# Mutating a minibinder against a Streptomyces OmpR/PhoB-type domain

The target was an OmpR/PhoB-type domain-containing protein from Streptomyces.

Target sequence: MEPATPPPVCVDPLEDWVRAPAGERDLQARRAALQARAERRKPMLDEHNVLHHAGRALPLAAGEADLVRLLLDNYRSVVDRIELATRMWPEGTDRRNALDVRVLRARRRLAPLDLVIKTVWRTGYLLDTRRDGDSP

Starting binder sequence: SPEFMGRIETFLKKNGGFDEAMRIIKAAKSPEELKNEMMNLLNKIDDRIDDEDEKDFIMEIKQFLYDWVDSQ

Predicted starting complex, target first:
């Protein structure tokens, strides 16, 4: 025989919140902190061109992976635009245009992983994690 | 798309490249030549401007040119 329906919900929600078990609130705070820390950790690009960040994974096409690998080698530090283009197309003659398109495409691909390719004016690009409230 | 092409036209008229773009379109003998000459024009404009949103739009036009040539 099942018990009767529970009594009505308390009408004082502040009192209910204060009386929640302290361990549960502490566990929730710890999980949020661990999630934030995981999102700040350096992304990892494996040998199969799969980019991993904060528990998410994104397979990259070879050209996307080439760019991301070079930026990850200097994570959060600028890589010179001419150096990037020369490394990616050592025999190429259209490096500037090809790099611009590659960066545009990579920005779109990485956005769901909360990763950004930032332009450093007149210098080059860097890879960083997008954070709430961050300013350049 | 017609909206995108209109934005390119507005961008080129604002930044002084529309007449050159029309000459390139009229004179180009192949899709590759058209793309290469338009890329040169876009790079000249890019070197003159400081607006980051406009520089990003140049990147979009470049992607369009690559995609267009591939579809020919």
């Amino acid at each position: 025989m099942e018990p009767a329906t529970p009594p009505p919900v308390c009408v004082d929600p502040l009192e209910d919140w204060v009386r929640a078990p302290a361990g549960e609130r502490d566990l929730q705070a710890r999980r949020a902190a661990l999630q934030a820390r995981a999102e700040r950790r350096k992304p990892m690009l494996d040998e199969h061109n799969v980019l991993h960040h904060a528990g998410r994974a994104l397979p990259l096409a070879a050209g996307e992976a080439d760019l991301v690998r070079l930026l990850l080698d200097n994570y959060r530090s600028v890589v010179d635009r001419i150096e990037l283009a020369t490394r990616m197309w050592p025999e190429g003659t259209d490096r500037r245009n090809a790099l611009d398109v590659r960066v545009l495409r990579a920005r779109r691909r990485l956005a769901p992983l909360d990763l950004v390719i930032k332009t450093v004016w007149r210098t080059g690009y860097l890879l960083d994690t997008r954070r709430d409230g961050d300013s350049p | 798309s017609p909206e995108f092409m209109g934005r390119i036209e507005t961008f080129l008229k604002k930044n002084g490249g529309f007449d050159e773009a029309m000459r390139i379109i009229k004179a180009a003998k192949s899709p590759e030549e058209l793309k290469n000459e338009m890329m040169n024009l876009l790079n000249k404009i890019d070197d003159r401007i400081d607006d980051e949103d406009e520089k990003d739009f140049i990147m979009e036009i470049k992607q369009f040119l690559y995609d267009w040539v591939d579809s020919q």

Every structure and binding outcome here came from computation, not from experiment.

## Trial 1: D67N

The starting design served as the template, the running best against which each variant was compared. Its Asp67, in helix 4, formed a salt bridge with target Arg105. With D67N, the binder was predicted to rank far below the template.

No reliable pose emerged. Asparagine keeps the size of aspartate but lacks its charge, so this arrangement probably depended on the salt bridge.

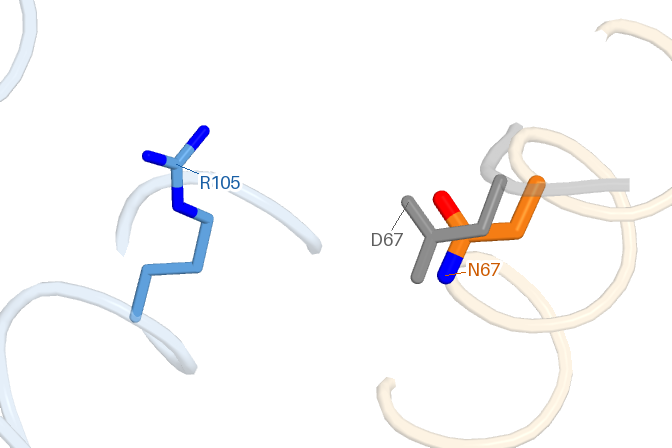
D67N near target Arg105, with the old side chain in gray, the new one in orange and target residues in blue. These views use one predicted model apiece and draw its polar contacts as dashes; the text goes by what most predictions agree on, which may be fewer bonds.

## Trial 2: M39V/D46R/D47E

In binder helix 3, Met39 packed against target Asn97. Asp46 and Asp47 both paired with target Arg96, although Asp46 also lay near the like-charged target Asp100. As long as M39V/D46R/D47E was included, the binder was expected to underperform the template badly.

The complex could not be modelled with confidence. Arginine at 46 may have repelled Arg96, but the shorter valine and longer glutamate could also have contributed.

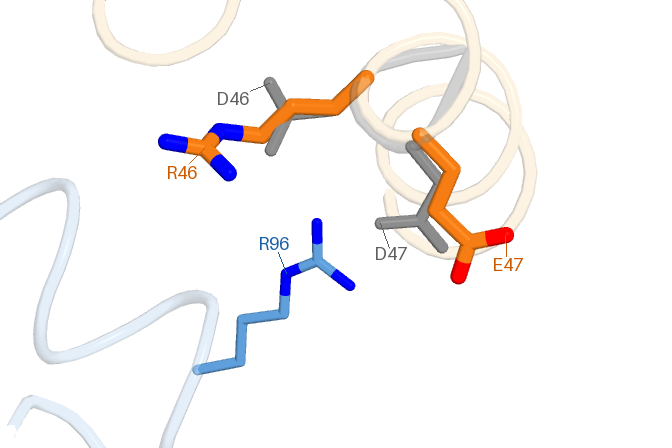
D46R and D47E beside target Arg96, with the variant laid onto the template's pose.

## Trial 3: D51S/D67N

Binder Asp51, in a loop, had no lasting target contact, while Asp67 paired with target Arg105. Our model estimated that D51S/D67N diminished binding.

The placement was again uncertain. The drop was milder than with D67N alone, but serine did not appear to make up for the missing charge pair.

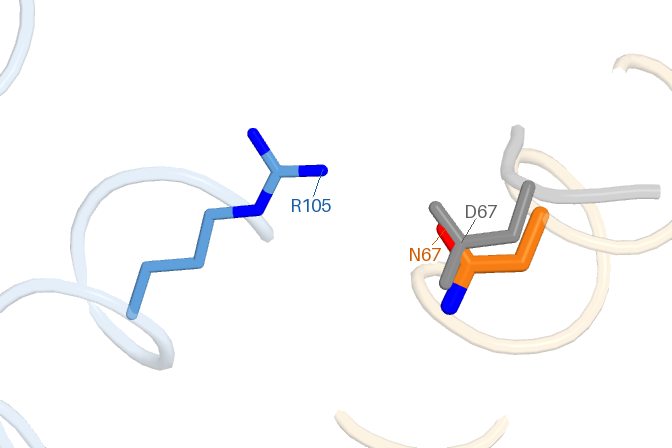
D67N beside target Arg105.

## Trial 4: M39L/D50E/Y66F

Binder Met39 touched target Asn97, and loop residue Asp50 lay against target Trp121 while pairing with Arg122. Tyr66, in helix 4, hydrogen-bonded to target Asp94 and packed on Asn97 and Val101. As for M39L/D50E/Y66F, the binder ended up with about the same predicted binding as before.

All three new side chains kept the packing, while the Arg122 salt bridge and Asp94 hydrogen bond disappeared. Neither polar contact seemed essential. The template was retained.

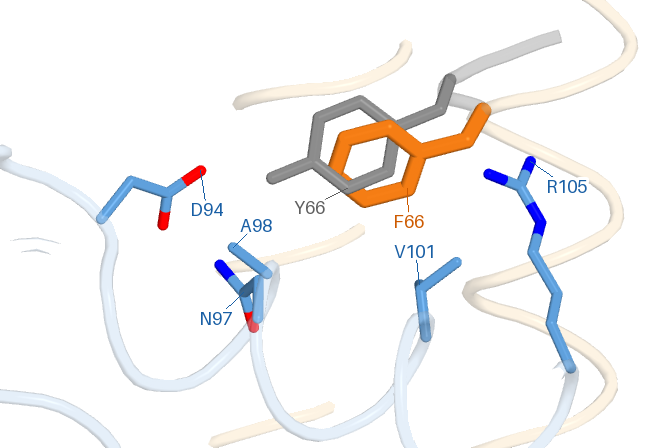
Y66F among target Asp94, Asn97, Val101 and Arg105.

## Trial 5: N43W/K55M

Asn43, in binder helix 3, hydrogen-bonded to target Arg96 and Asn97. Lys55, in helix 4, rested on target Trp121. The modelled interaction of the N43W/K55M variant lost much strength against the template.

No dependable pose was found. A bulky indole probably could not replace the small amide's hydrogen bonding, though the methionine's effect was not separated out.

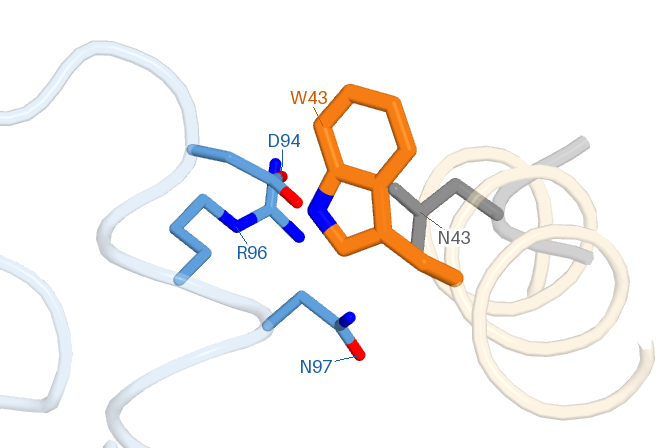
N43W near target Asp94, Arg96 and Asn97.

## Trial 6: D56H/Y66V/D67N

In binder helix 4, Asp56 paired with target Arg107 and Asp67 with Arg105, while Tyr66 contacted Asp94, Asn97 and Val101. Under the D56H/Y66V/D67N variant, interaction with the target was predicted to be strongly favoured, and it became the template.

The binder shifted. Val66 packed on target Leu104 and Arg105, Asn67 hydrogen-bonded to Arg108, and His56 had no steady partner. Binder Met39 reached target Val101, Asn40 bonded to Asn97, and Gln63 bonded to the Leu104 backbone. Binder Met59 left target Asp100 and Val103, and Asp50 lost its packing on Trp121.

The smaller residue at 66 may have allowed a new seating in which Asn67, harmful earlier, found a partner. This trial could not credit any one mutation.

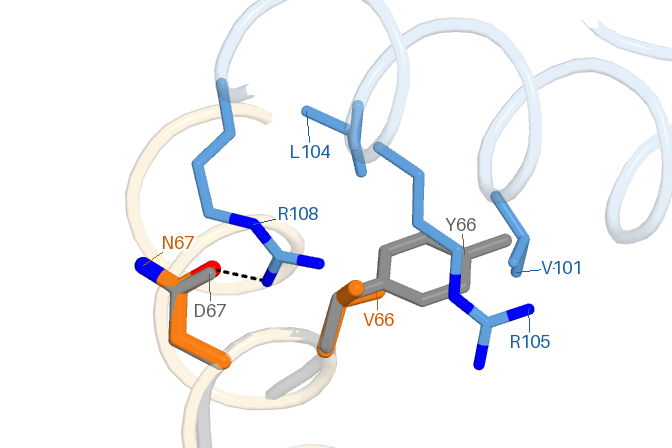
Y66V and D67N near target Val101, Leu104, Arg105 and Arg108, with the old binder laid onto the new pose.

## Trial 7: M59W/V66Y

In binder helix 4, Met59 packed on target Leu104, and Val66 on Leu104 and Arg105. With M59W/V66Y, the binder was predicted to fall far below the template.

Its position could not be established. Two large aromatics plausibly crowded a face that had fitted closely against the target helix.

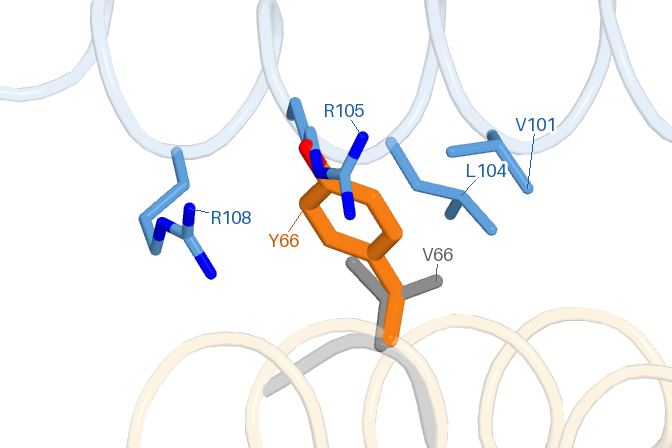
V66Y near target Val101, Leu104, Arg105 and Arg108, with the variant laid onto the template's pose.

## Trial 8: K55R/K62Y/Q63M

Binder Lys55 lay on target Trp121, near the like-charged Arg122. Further along helix 4, Lys62 paired with target Asp100 despite nearby Arg96, and Gln63 packed on Leu104 and bonded to its backbone. As long as K55R/K62Y/Q63M was present, the binder was expected to trail the template by a wide margin.

The prediction gave no trustworthy complex. Tyrosine could not keep the Asp100 salt bridge, a plausible cost, but arginine also preserved the positive charge near Arg122 and methionine removed a polar amide.

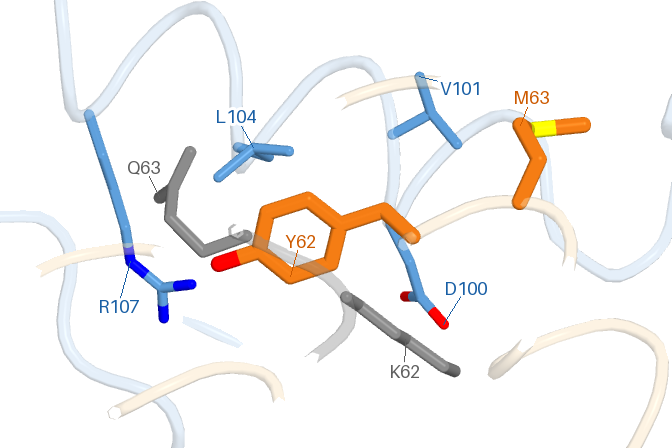
K62Y and Q63M near target Asp100, Val101, Leu104 and Arg107.

## Trial 9: N36S/D50M/K55E

Asn36, in binder helix 3, only grazed target Asn97. Asp50 paired with target Arg122, and Lys55 rested on Trp121. Our model estimated that N36S/D50M/K55E sharply diminished binding.

No convincing pose remained. Glutamate at 55 might have been expected to suit Arg122, and the salt bridge from 50 had seemed dispensable in trial 4, so the contacts left this loss unexplained.

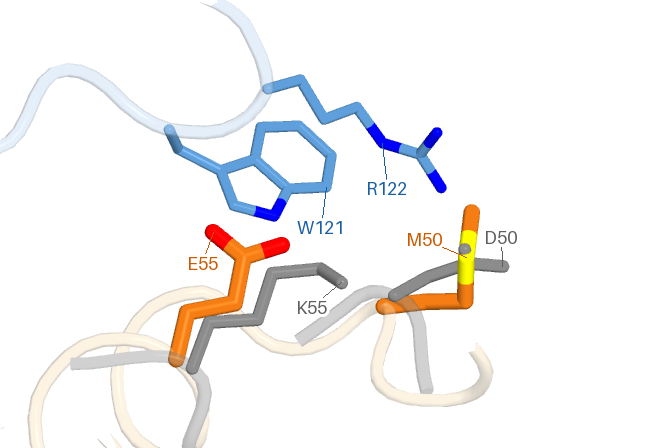
K55E and D50M near target Trp121 and Arg122, with the variant laid onto the template's pose.

## Trial 10: D51S/Q63N

Binder Asp51 still had no regular partner, while Gln63 packed on target Leu104 and hydrogen-bonded to its backbone. As for D51S/Q63N, the binder ended up with better predicted binding and replaced the template.

Ser51 made no steady contact either. Asn63 kept the packing but lost the hydrogen bond, and binder Val66 moved off Leu104. The contacts did not account for the gain, which might have reflected a better-fitting short amide or a change in the loop.

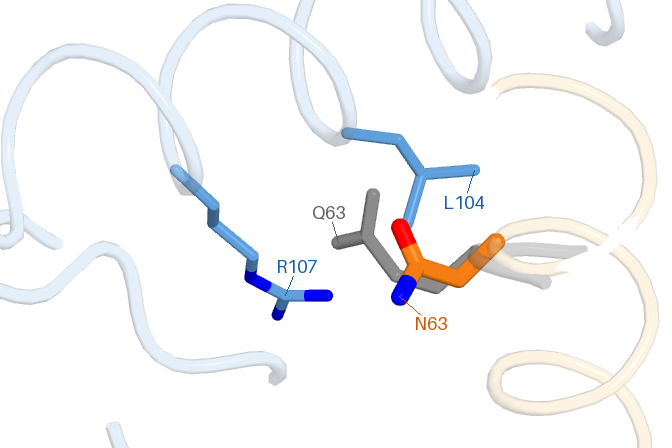
Q63N beside target Leu104 and Arg107.

## Trial 11: K55Y/D70W

Binder Lys55 lay against target Trp121. Asp70, late in helix 4, formed salt bridges with target Arg105 and Arg108. The modelled interaction of the K55Y/D70W variant was much weaker than the template's.

The binder adopted a different pose, with Tyr55 hydrogen-bonded to target Glu64 and Trp70 against target His52 and Ala57. Losing the acid that held two arginines, or adding bulk at 55, may have dislodged it.

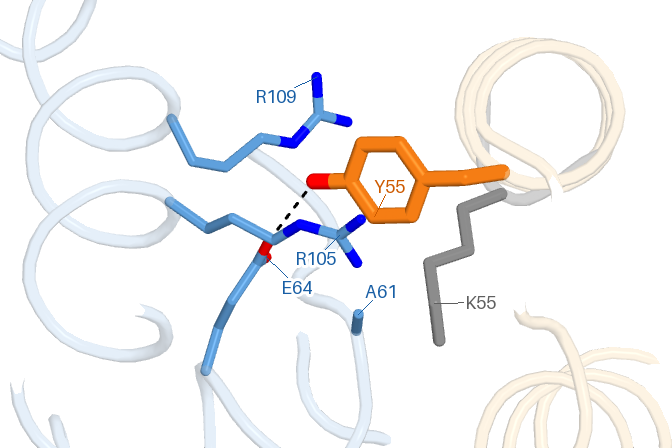
K55Y with target Ala61, Glu64, Arg105 and Arg109, with the old binder laid onto the new pose.

## Trial 12: M59S/D70F

Binder Met59 packed on target Leu104 and Trp121, and Asp70 bridged Arg105 and Arg108. Under the M59S/D70F variant, interaction with the target was predicted to be strongly disfavoured.

No pose was well supported. Serine was probably too short and polar for the hydrophobic patch, and phenylalanine offered the arginines no countercharge. Either could have caused the loss.

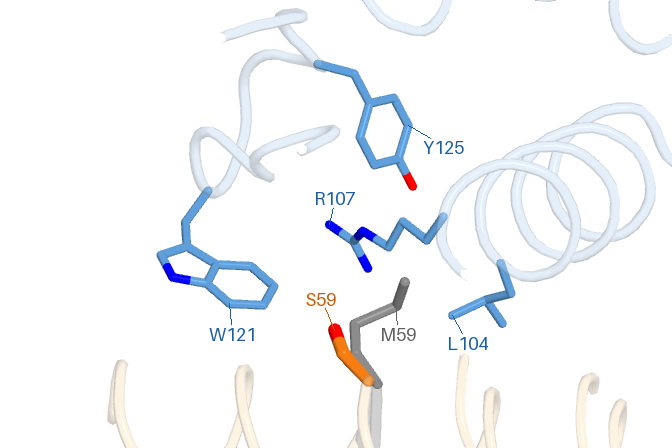
M59S near target Leu104, Arg107, Trp121 and Tyr125, with the variant laid onto the template's pose.

## Trial 13: M39E/I49M

Binder Met39 packed on target Asn97 and Val101, while loop residue Ile49 brushed target Arg122. With M39E/I49M, the binder was predicted to rank well beneath the template, a large loss.

The docking was unresolved. Glutamate would have put a charge against nonpolar Val101 and near target Asp100, a likelier problem than the conservative loop mutation, though neither was tested alone.

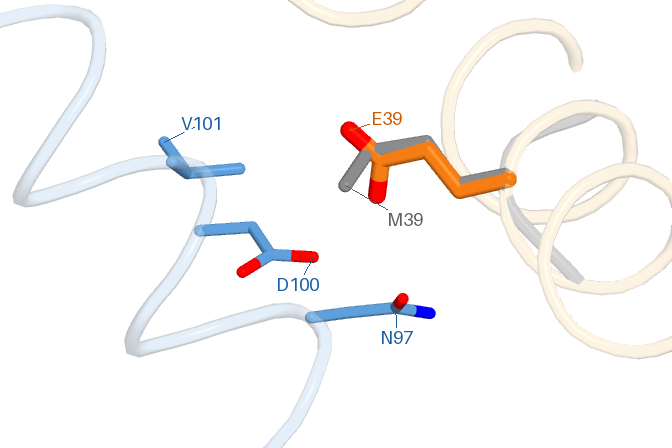
M39E near target Asn97, Asp100 and Val101, with the variant laid onto the template's pose.

## Trial 14: K55G

Binder Lys55 packed on target Trp121, with its charge close to Arg122. As long as K55G was included, the binder was expected to outbind the template, and the mutation was carried forward.

Gly55 made only slight contact with Trp121. However, binder Asp46 gained a hydrogen bond to Trp121, and both Asp46 and Asp47 gained backbone hydrogen bonds with Arg122. Removing the side chain probably let this target loop approach helix 3. Relief of charge repulsion may have helped, but variants with neutral or acidic long side chains here had fared poorly, albeit alongside other mutations.

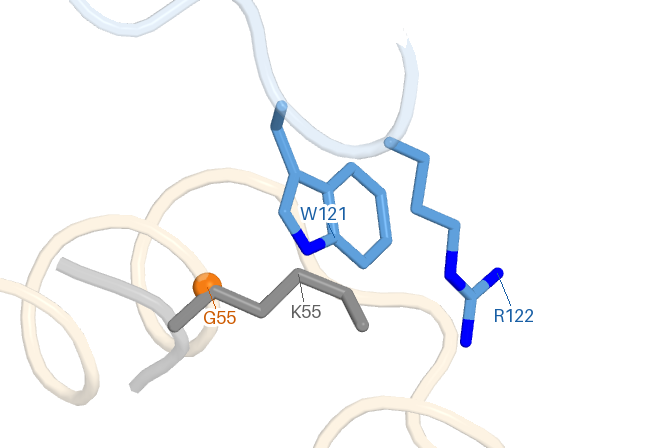
K55G beside target Trp121 and Arg122.

## Trial 15: D50E

Binder Asp50 now only skimmed target Trp121 and Arg122. Our model estimated that D50E left binding essentially unchanged, and the template stayed.

Glu50 lightly touched Trp121 alone. As in trial 4, this peripheral position seemed to accept either acid.

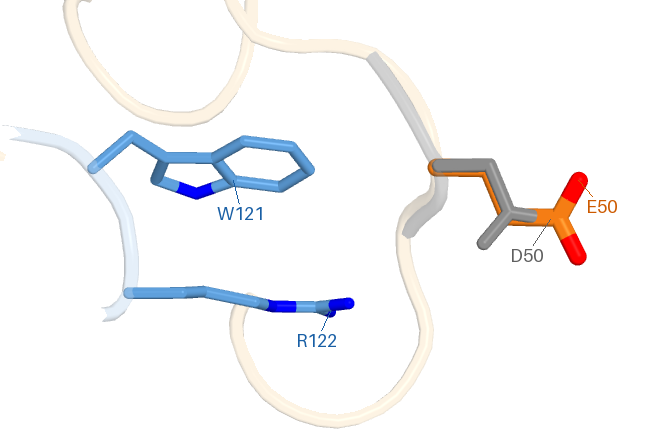
D50E beside target Trp121 and Arg122.

## Trial 16: N43I/G55W/D70Q

Binder Asn43 hydrogen-bonded to target Arg96 and Asn97, Gly55 sat just within reach of Trp121, and Asp70 paired with Arg105 and Arg108. As for N43I/G55W/D70Q, the binder ended up with far worse predicted binding.

No credible pose was obtained. Each mutation had a plausible cost: isoleucine removed side-chain hydrogen bonding, tryptophan refilled the space beside Trp121, and glutamine removed a charge. Their shares could not be separated.

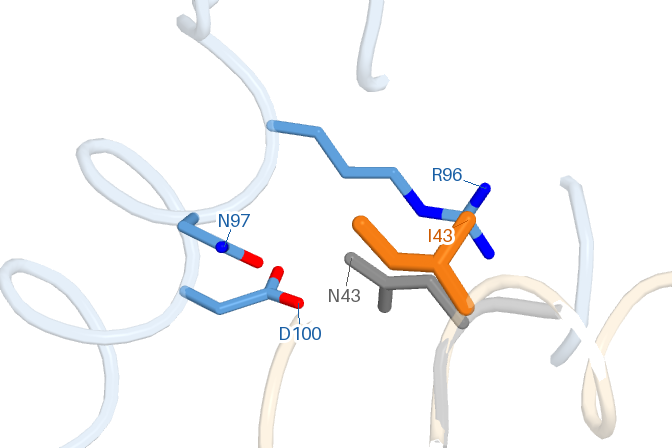
N43I near target Arg96, Asn97 and Asp100, with the variant laid onto the template's pose.

## Trial 17: V66Y

Binder Val66 packed on target Val101 and Arg105. The modelled interaction of the V66Y variant lost strength against the template.

Tyr66 touched Val101 and recovered its hydrogen bond to target Asp94, but the pose shifted. Binder Asp50 regained packing on target Trp121, and Met59 on Asp100. Meanwhile, Met39 lost Val101, Asn40 lost its bond to Asn97, and Asp46 lost its bond to Trp121 and approached the like-charged Asp100. This partial reversal of trial 6 suggested that the small side chain at 66 helped maintain the better seating.

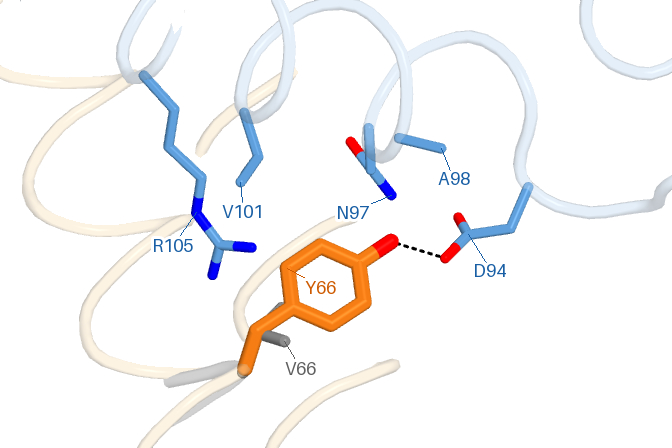
V66Y among target Asp94, Asn97, Val101 and Arg105, with the old binder laid onto the new pose.

## The final design

The best design came from trial 14 and carried D51S/K55G/D56H/Q63N/Y66V/D67N. It was predicted to bind far better than the start, with a confidently modelled interface.

Final binder sequence: SPEFMGRIETFLKKNGGFDEAMRIIKAAKSPEELKNEMMNLLNKIDDRIDSEDEGHFIMEIKNFLVNWVDSQ

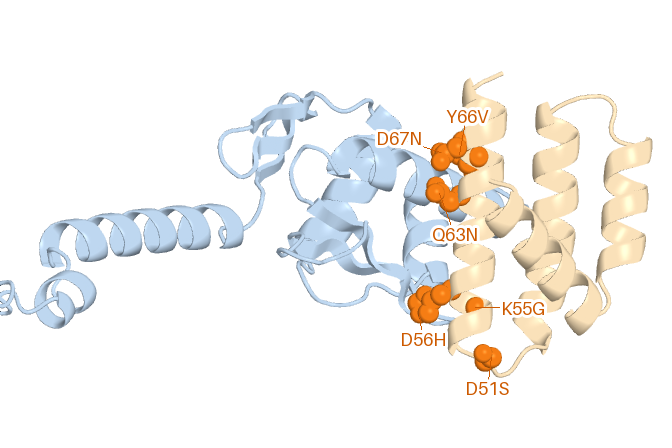
The final complex, with the target in pale blue, the binder in pale orange and side chains that differ from the start as orange spheres.

## What the predictions favoured

The predictions favoured polar partners at both ends of the target helix running from Arg96 to Arg108. At one end, binder Asp46 and Asp47 paired with Arg96, Asn43 bonded to Arg96 and Asn97, Asn40 bonded to Asn97, and Lys62 paired with Asp100. At the other, Asp70 bridged Arg105 and Arg108, and Asn67 bonded to Arg108, although asparagine was tolerated only in the shifted pose.

Between them, modest side chains were preferred: binder Met39 and Val66 on target Val101, Asn63 on Leu104, and Met59 on Leu104 and Tyr125. Glycine at 55 appeared to leave room for the target's Trp121 and Arg122 loop, which met binder Asp46, Asp47, Ile49 and Glu52, while His56 packed on nearby target Thr119.

The clearest things to avoid, from single mutations, were tyrosine at 66 in the final pose and lysine at 55. Combined mutations also argued, less directly, against other large residues at 55, a charge at 39, hydrophobic residues at 43, very large or very small residues at 59, and removing the charges at 46, 62 or 70.